# Mutating a minibinder against the sigma factor SigV

The target is the RNA polymerase sigma factor SigV from Bacteroidales, possibly represented by just one domain.

Target sequence: MDINTKIFREHFLQYYRPLCLFALHYLKDIDDAEDTVQDCFMELWRRKNRGVDTSGLKSYLYAMVRNRCIDILKKDSLIDSNLQPSDLEEILSDEECEEWAYDEARIWTAIDSLPEKCREVFLLAKKEGLKYEEIAVRMGISVHTVKNQMSKAIKTVKAGVKKVYLFFFG

Starting binder sequence: MNLKEFKEKLSEEDRNYFNFLLKNGRKAAKHNPEAMKEMYDAVISIIQEYGLDIEKALMLLAEALKEFIESQ

Predicted structure:
């Protein structure tokens, strides 16, 4: 196995699942998400012998997946996803877009790494817009527990991206 | 060892990669046979890492491709 194939495999093994979760948050369909991520890895495969810069490959992969997801969503009013920072894309350079895509993926990776109940509270509050009392009823737990789980979730998610965000936008 | 037993030995990550190579190697066959060959060579390499000789690796690759085609 040559060195470029070994590097490709290492990135595939590490990032395939995170990239699929990232695409899933855009596309809402696991088959579309997997197809999109596989297409991105096929593009990387075609380029692997042409001097790909490995130092930025993670960010490059996330940007490629994000851009394909946005292209898919631009077909006839699919752009209204509340997870798309389209205004910033129009202002940012290619390198800033790669960093932005990576930071978005870090948020979703941090959410995915949350304990199950913690993640459920966070998504019900932030994605579905439920108030804490509604979450408490739905999950069969106290409002105090909801607040504690939410505090843990926010701390984890902010810790995953806060430093990088402040560096670029602070 | 047969294909089912081999797949059970694969880590989840290696299984995802194995499946990626098979699917996209087949997609490449019509318009990019060099990419197809590279991807199937990578499949053979994975199988050999699990301790199987080249003859067994070729047999498992053929079995995996047959299984994939029949699932269409």
């Amino acid at each position: 196995m040559d060195i470029n194939t070994k590097i490709f495999r290492e990135h595939f093994l590490q990032y395939y699942r995170p990239l699929c979760l990232f695409a899933l948050h855009y596309l809402k369909d696991i088959d579309d998400a997997e197809d999109t991520v596989q297409d991105c890895f096929m593009e990387l495969w075609r380029r692997k012998n042409r001097g790909v810069d490995t130092s930025g490959l993670k960010s490059y992969l996330y940007a490629m997946v994000r851009n394909r997801c946005i292209d898919i969503l631009k077909k006839d009013s699919l752009i209204d996803s509340n997870l798309q920072p389209s205004d910033l894309e129009e202002i940012l350079s290619d390198e800033e877009c790669e960093e932005w895509a990576y930071d978005e993926a870090r948020i979703w990776t941090a959410i995915d790494s949350l304990p199950e109940k913690c993640r459920e509270v966070f998504l019900l509050a932030k994605k579905e817009g439920l108030k804490y009392e509604e979450i408490a009823v739905r999950m069969g737990i106290s409002v105090h527990t909801v607040k504690n789980q939410m505090s843990k979730a926010i701390k984890t998610v902010k810790a995953g991206v806060k430093k990088v965000y402040l560096f670029f936008f602070g | 060892m047969n294909l089912k037993e081999f797949k059970e030995k694969l880590s989840e990550e290696d299984r995802n990669y194995f499946n990626f190579l098979l699917k996209n190697g087949r997609k490449a066959a019509k318009h990019n046979p060099e990419a197809m060959k590279e991807m199937y060579d990578a499949v053979i390499s994975i199988i050999q890492e699990y301790g199987l000789d080249i003859e067994k690796a070729l047999m498992l690759l053929a079995e995996a491709l047959k299984e994939f085609i029949e699932s269409q």

All structures and changes in binding described here are computed predictions, not measurements.

## Trial 1: Phe20Glu + Leu21Ile

The Phe20Glu + Leu21Ile variant is predicted to bind far less avidly than the starting design, which remains the incumbent. On binder helix 2, Phe20 originally nestles among the target's Phe8, Phe12, Gln38, Phe41 and Met42, while Leu21 rests against target Trp45. The variant cannot be placed reliably on the target. Burying a carboxylate in such a nonpolar site is probably costly, although the branched isoleucine may also contribute.

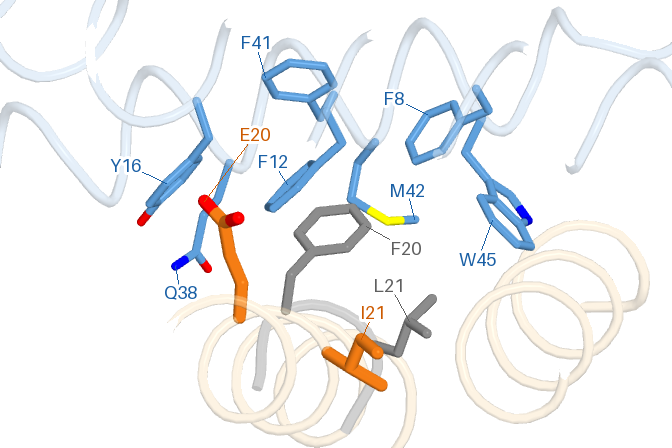
Phe20Glu + Leu21Ile, overlaid on the earlier pose near target Phe8, Phe12, Phe41 and Trp45, with old side chains gray, new ones orange and target residues blue. In every panel, a dashed line is a polar contact in that particular model; the text goes by what most predictions agree on, which may be fewer bonds.

## Trial 2: Phe20Lys + Met39Ser

If Phe20Lys + Met39Ser is introduced, binding is expected to weaken greatly, so the incumbent stays. Again, no dependable pose emerges. Met39, on binder helix 3, normally lies against target Met42 and Trp45, and serine is small and polar by comparison. With a positive charge also replacing the Phe20 ring, the likely problem is the loss of hydrophobic packing at one or both positions.

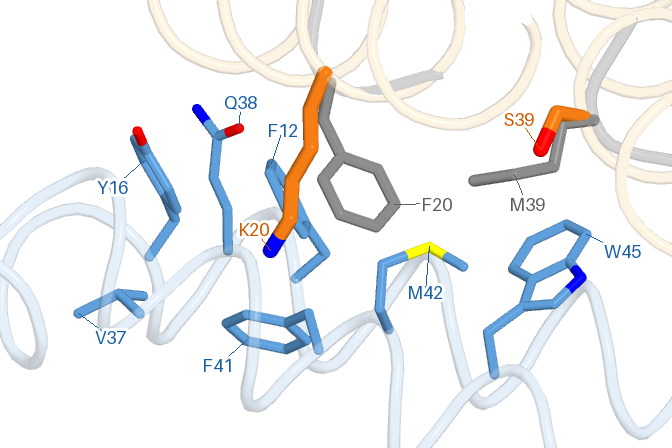
Phe20Lys + Met39Ser, overlaid on the earlier pose near target Phe12, Phe41, Met42 and Trp45.

## Trial 3: Asn16Glu + Met39Gln

If you make Asn16Glu + Met39Gln, predicted binding drops sharply, and the pair is discarded. On helix 2, Glu16 keeps the asparagine's contact with target Tyr16 and adds packing and a salt bridge with target Arg17. Binder Gln39 retains target Trp45 but loses Met42.

Elsewhere, binder Lys23 and Lys27 gain contacts with target Gln38 and Met42, respectively, while binder Glu13 leaves target Leu13 and Phe20 leaves Gln38. New polar interactions apparently do not offset the disturbed packing, though either mutation could be responsible.

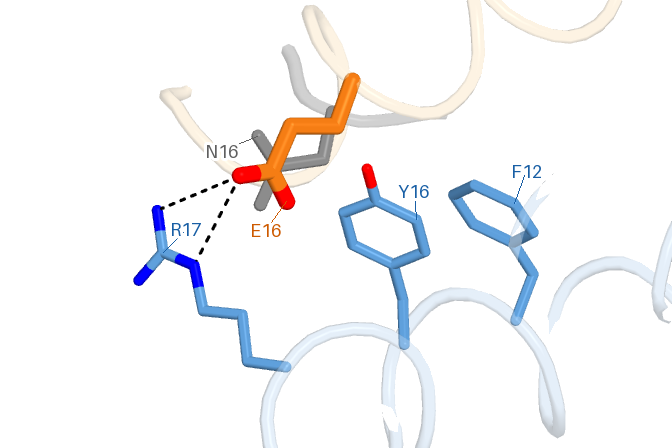
Asn16Glu beside target Phe12, Tyr16 and Arg17.

## Trial 4: Lys23Arg + Ser45Gln

With Lys23Arg + Ser45Gln in place, the modelled target is engaged about as well as by the incumbent, which is retained. Arg23, on binder helix 2, preserves the lysine's salt bridge to target Asp35, and also packs against and hydrogen-bonds to target Gln38. On helix 3, Ser45 only grazes target Met1, and glutamine finds no lasting partner. Either basic residue seems adequate opposite Asp35.

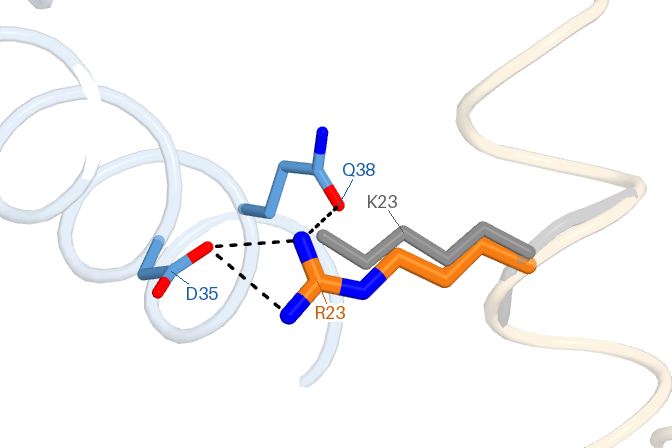
Lys23Arg beside target Asp35 and Gln38.

## Trial 5: Asn16Asp + Asn32Asp

The Asn16Asp + Asn32Asp variant is predicted to bind more avidly than the incumbent and takes its place. Binder Asp16 keeps the contact with target Tyr16, reaches target Phe12 and forms a salt bridge with target Arg17. Aspartate supplies a complementary charge with almost no change in shape, which plausibly explains the gain. Binder residue 32 lies in a loop and has no steady partner before or after, but an indirect contribution cannot be excluded.

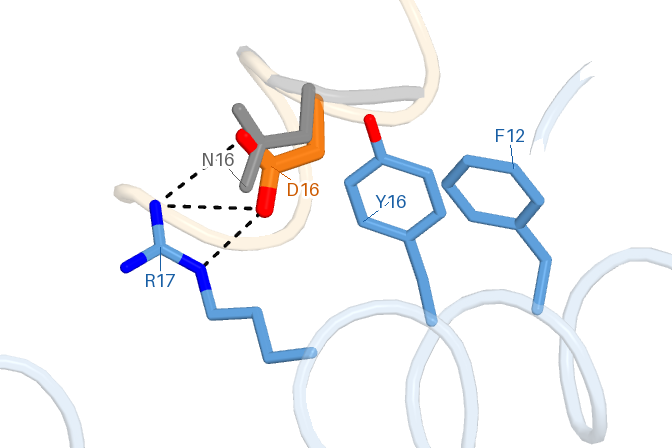
Asn16Asp beside target Phe12, Tyr16 and Arg17, with the old binder overlaid on the new pose.

## Trial 6: Glu13Ile + Glu38Gln

If Glu13Ile + Glu38Gln is introduced, binding is expected to weaken, and the incumbent stands. On binder helix 2, Ile13 turns a glancing contact with target Leu13 into packing against Leu13 and Arg17. On helix 3, Gln38 preserves the glutamate's packing on target Trp45 and its hydrogen bonds to Trp45 and Asn49, but the neutral amide loses the salt bridge to target Lys48. That missing charge pair is a reasonable suspect, although it is not tested alone.

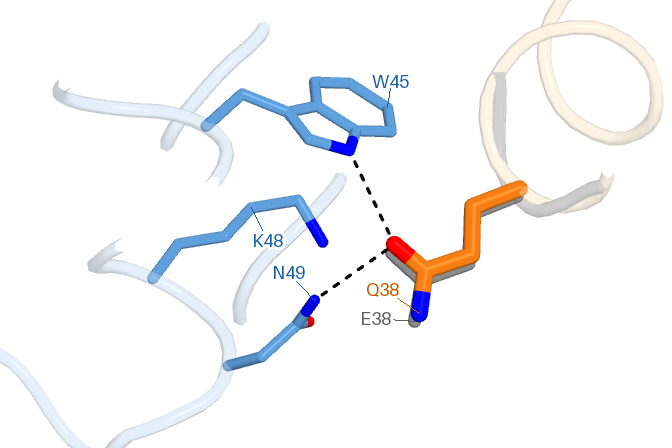
Glu38Gln beside target Trp45, Lys48 and Asn49.

## Trial 7: Phe20Pro + Ser45Lys

If you make Phe20Pro + Ser45Lys, predicted binding falls steeply, and neither mutation is kept. The complex has no trustworthy pose. Proline removes the ring that fills the target's phenylalanine-rich site, and its lack of a backbone amide hydrogen can disrupt the middle of binder helix 2. It is a likelier cause than lysine at position 45, where the original serine hardly meets the target.

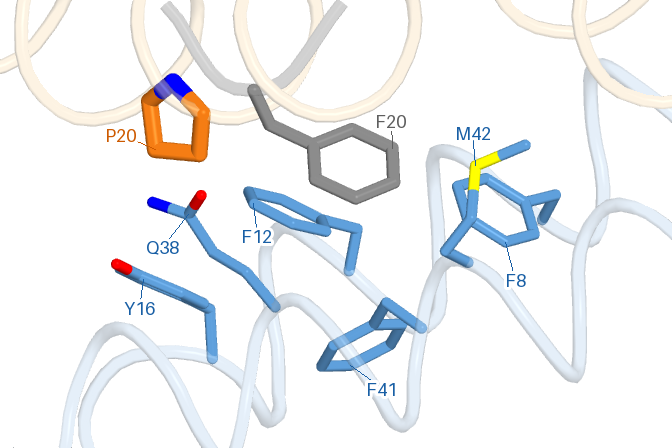
Phe20Pro, overlaid on the earlier pose among target Phe8, Phe12, Phe41 and Met42.

## Trial 8: Asp16Glu + Glu38Ile

With Asp16Glu + Glu38Ile in place, the target is predicted to be engaged far worse than by the incumbent, which carries on. Binder Glu16 keeps target Tyr16 and the Arg17 salt bridge, but trades packing on Phe12 for packing on Arg17. Binder Ile38 still touches target Trp45, yet cannot make the hydrogen bonds to Trp45 and Asn49 or the bridge to Lys48. Binder Leu21 also loses Trp45.

The loss of polar partners around the tryptophan offers one explanation. However, Glu16 also accompanies the large decline in trial 3, so its extra length may matter too.

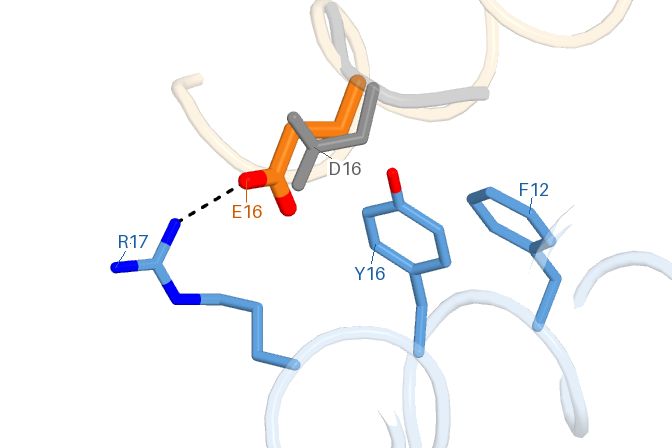
Asp16Glu beside target Phe12, Tyr16 and Arg17.

## Trial 9: Glu12Pro + Ala35Ile

The Glu12Pro + Ala35Ile variant is likely, by computation, to bind more avidly and becomes the incumbent. On binder helix 3, Ala35 merely brushes target Met42 and Trp45, whereas the larger isoleucine packs against target Arg46. Binder Pro12 gives up the glutamate's salt bridge and only skims target Arg17, which still pairs with binder Asp16. Binder Asn24 gains a hydrogen bond to target Gln38, and binder Glu38 loses its bond to target Asn49.

The added packing may help, as may proline at the start of helix 2, where its rigid backbone is generally well accommodated. Their separate contributions are unknown.

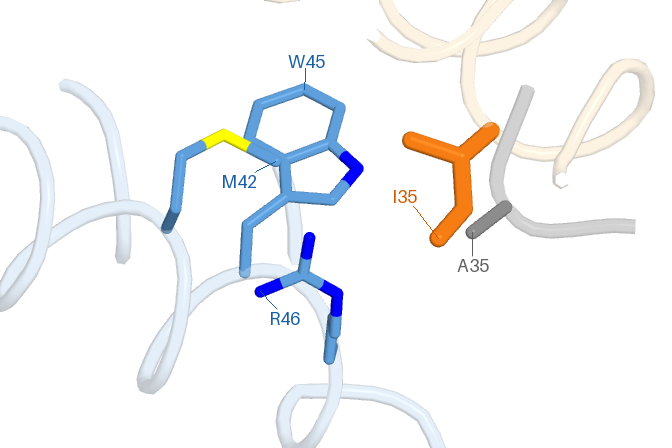
Ala35Ile beside target Met42, Trp45 and Arg46.

## Trial 10: Asn19Asp + Glu67Gln

If Asn19Asp + Glu67Gln is introduced, binding is expected to stay about the same, and the incumbent is unchanged. Neither position 19 on binder helix 2 nor position 67 on helix 4 contacts the target consistently in either form. Unlike Asp16, the new aspartate has no positive partner across the interface.

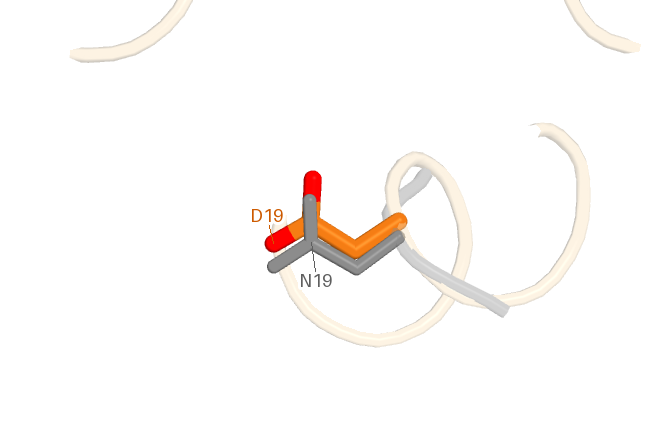
Asn19Asp, with no target residue close enough to be drawn.

## Trial 11: Tyr17Leu + Phe20Met

If you make Tyr17Leu + Phe20Met, computed binding goes down markedly, and the variant is set aside. Tyr17, on binder helix 2, lies against target Phe8, Arg9 and Phe12. Both Leu17 and Met20 lose Phe8 while keeping their other partners. The pose shifts, and binder Leu21 and Glu38 part from target Trp45, although binder Glu55 gains a salt bridge to target Arg9 and Asp16 touches Phe12.

Both replacements are hydrophobic, which suggests that the broad, rigid shape of one or both aromatic rings helps seat the binder.

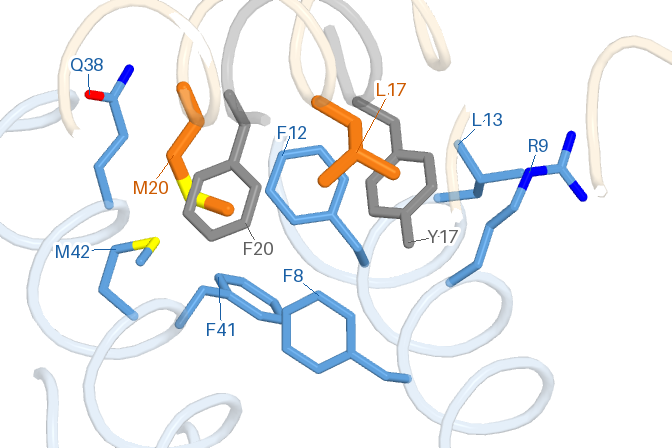
Tyr17Leu + Phe20Met among target Phe8, Arg9, Phe12, Phe41 and Met42.

## Trial 12: Ser45Asp + Ala64Gly

With Ser45Asp + Ala64Gly in place, predicted engagement of the target matches that of the incumbent, which remains. Binder Asp45, like the serine, only grazes target Met1. Position 64, on binder helix 4, has no stable target contact as either alanine or glycine. Glycine tends to loosen helices, but no net penalty is apparent here.

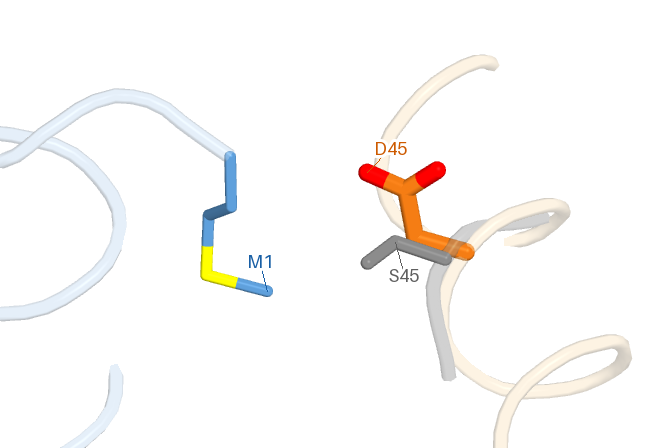
Ser45Asp beside target Met1.

## Trial 13: Asn24Gln + Glu67Gln

The Asn24Gln + Glu67Gln variant is predicted to bind about as well as the incumbent and is not adopted. On binder helix 2, Gln24 reproduces the asparagine's hydrogen bond to target Gln38 and its packing on Met42, so the site seems to accept an amide of either length. Binder residue 67 again lacks a steady partner.

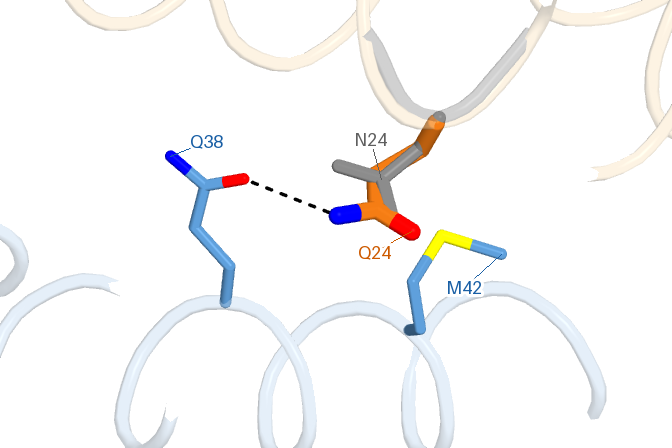
Asn24Gln beside target Gln38 and Met42.

## Trial 14: Ser45Asp + Lys56Thr

If Ser45Asp + Lys56Thr is introduced, modelled binding hardly changes, leaving the incumbent in place. Binder Asp45 again has only a faint contact with target Met1, and neither lysine nor threonine at position 56, on helix 4, holds on to the target. Both mutations make the binder more negative, suggesting that such charge achieves little without a nearby partner.

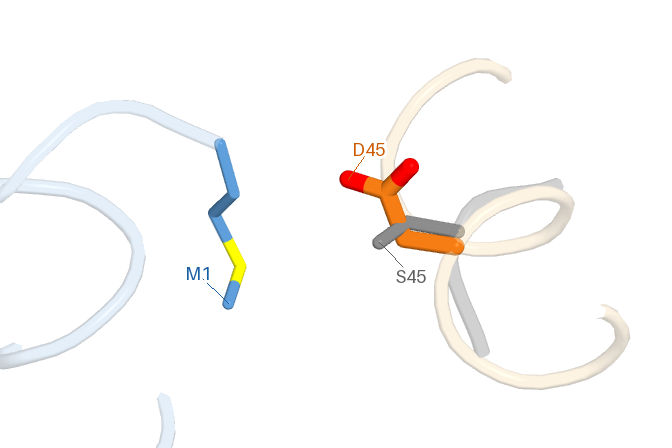
Ser45Asp next to target Met1.

## Trial 15: Asn24Gln + Glu49Asp

If you make Asn24Gln + Glu49Asp, predicted binding stays put, and so does the incumbent. Binder Gln24 once more keeps target Gln38 and Met42. On helix 3, Asp49 maintains the glutamate's salt bridge to target Arg9 despite being shorter, perhaps because the long, flexible arginine can adjust.

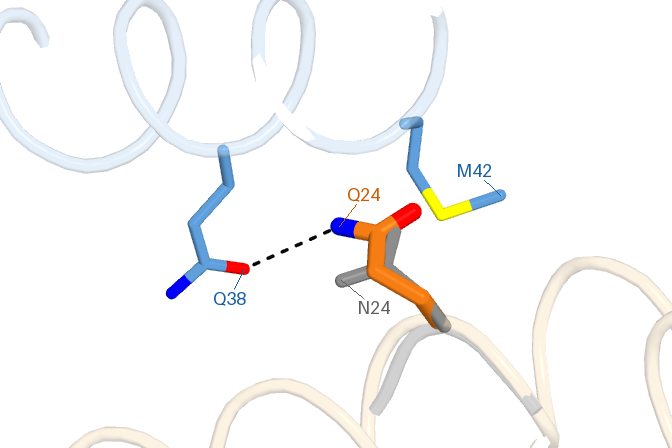
Asn24Gln next to target Gln38 and Met42.

## Trial 16: Phe20Leu + Glu49Tyr

With Phe20Leu + Glu49Tyr in place, the target is expected to be engaged much worse than by the incumbent, and the pair is dropped. Binder Leu20 retains target Phe8, Phe12 and Gln38 but no longer reaches Phe41 or Met42. Tyr49 forfeits the salt bridge to target Arg9 and finds no replacement.

Binder Asn24 also loses its hydrogen bond to target Gln38, and binder Glu38 its bridge to Lys48. In exchange, binder Asp16 touches target Phe12 and Lys23 bonds to Gln38. An underfilled hydrophobic site and lost charge pairs could both contribute to the decline.

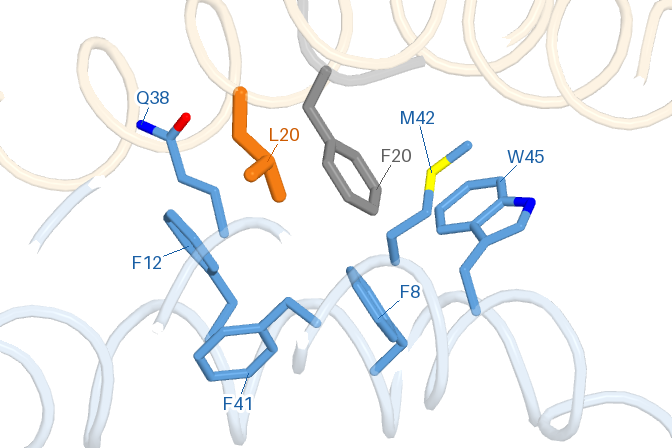
Phe20Leu among target Phe8, Phe12, Gln38, Phe41 and Met42.

## Trial 17: Asn2Thr + Ile46Val

The Asn2Thr + Ile46Val variant is predicted to bind about as avidly as the incumbent, which is kept. Binder residue 2, in the N-terminal loop, has no persistent target contact before or after. On helix 3, isoleucine and valine at position 46 both just brush target Arg9, so trimming the side chain probably removes little useful surface.

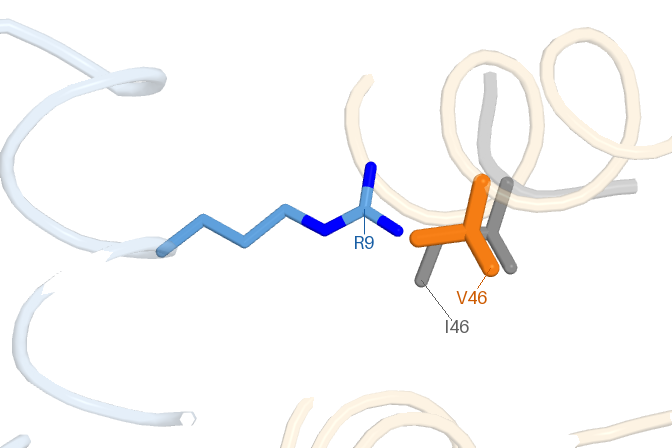
Ile46Val beside target Arg9.

## Trial 18: Asn24Gln + Ile46Val

If Asn24Gln + Ile46Val is introduced, binding is expected to remain much the same, and the incumbent holds. Binder Gln24 preserves the hydrogen bond to target Gln38 and the packing on Met42, while Val46 remains marginal to target Arg9. Both behave as in their earlier pairings, consistent with each being a neutral exchange.

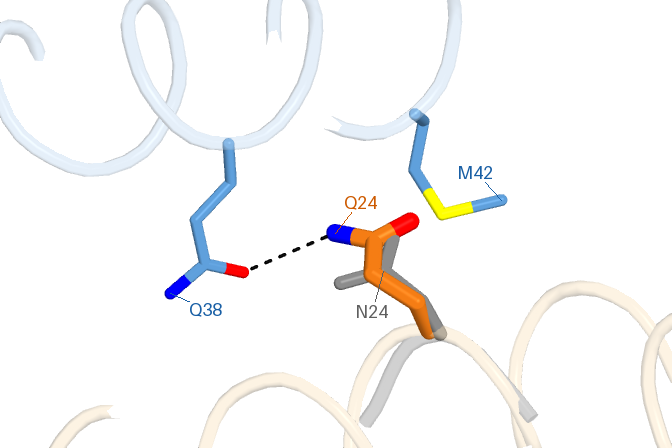
Asn24Gln alongside target Gln38 and Met42.

## What the target wants from a binder

The best design is the one from trial 9, carrying Glu12Pro + Asn16Asp + Asn32Asp + Ala35Ile. It is predicted to bind better than the starting design, and its interface is modelled with confidence.

Final binder sequence: MNLKEFKEKLSPEDRDYFNFLLKNGRKAAKHDPEIMKEMYDAVISIIQEYGLDIEKALMLLAEALKEFIESQ

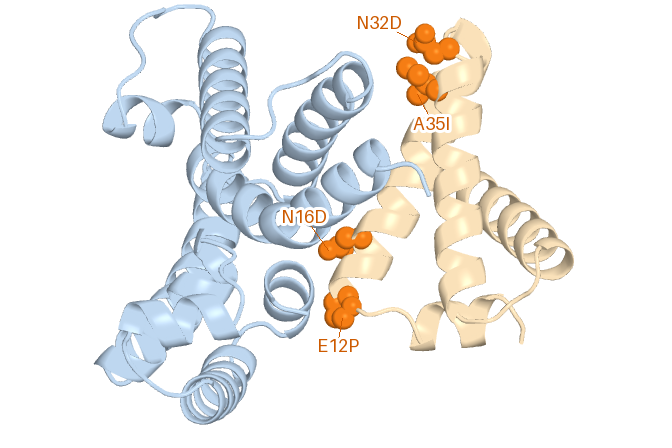
The final complex, with the target pale blue, the binder pale orange and side chains that differ from the start shown as orange spheres.

The predictions favor an aromatic center on binder helix 2, with Phe20 among target Phe8, Phe12, Gln38, Phe41 and Met42, and Tyr17 against Phe8, Arg9 and Phe12. Beside it, they favor nonpolar side chains: binder Leu21 and Met39 on target Trp45, with Met39 also covering Met42, and Ile35 reaching Arg46.

Around this center, they favor complementary charges. Binder Asp16 pairs with target Arg17, Glu38 pairs with Lys48 while hydrogen-bonding to Trp45, and Asp14 and either acid at position 49 meet Arg9. Lysine or arginine at binder position 23 suits target Asp35, and either amide at position 24 suits target Gln38. Proline is accommodated at position 12, at the start of its helix.

The predictions disfavor charged, aliphatic or proline replacements for binder Phe20, polar replacements for Met39, removal of the charge at position 38 or 49, and possibly the longer acid at position 16. Because every mutation is tested in a pair, these preferences are inferences, best supported at position 20, where every replacement accompanies a large predicted loss.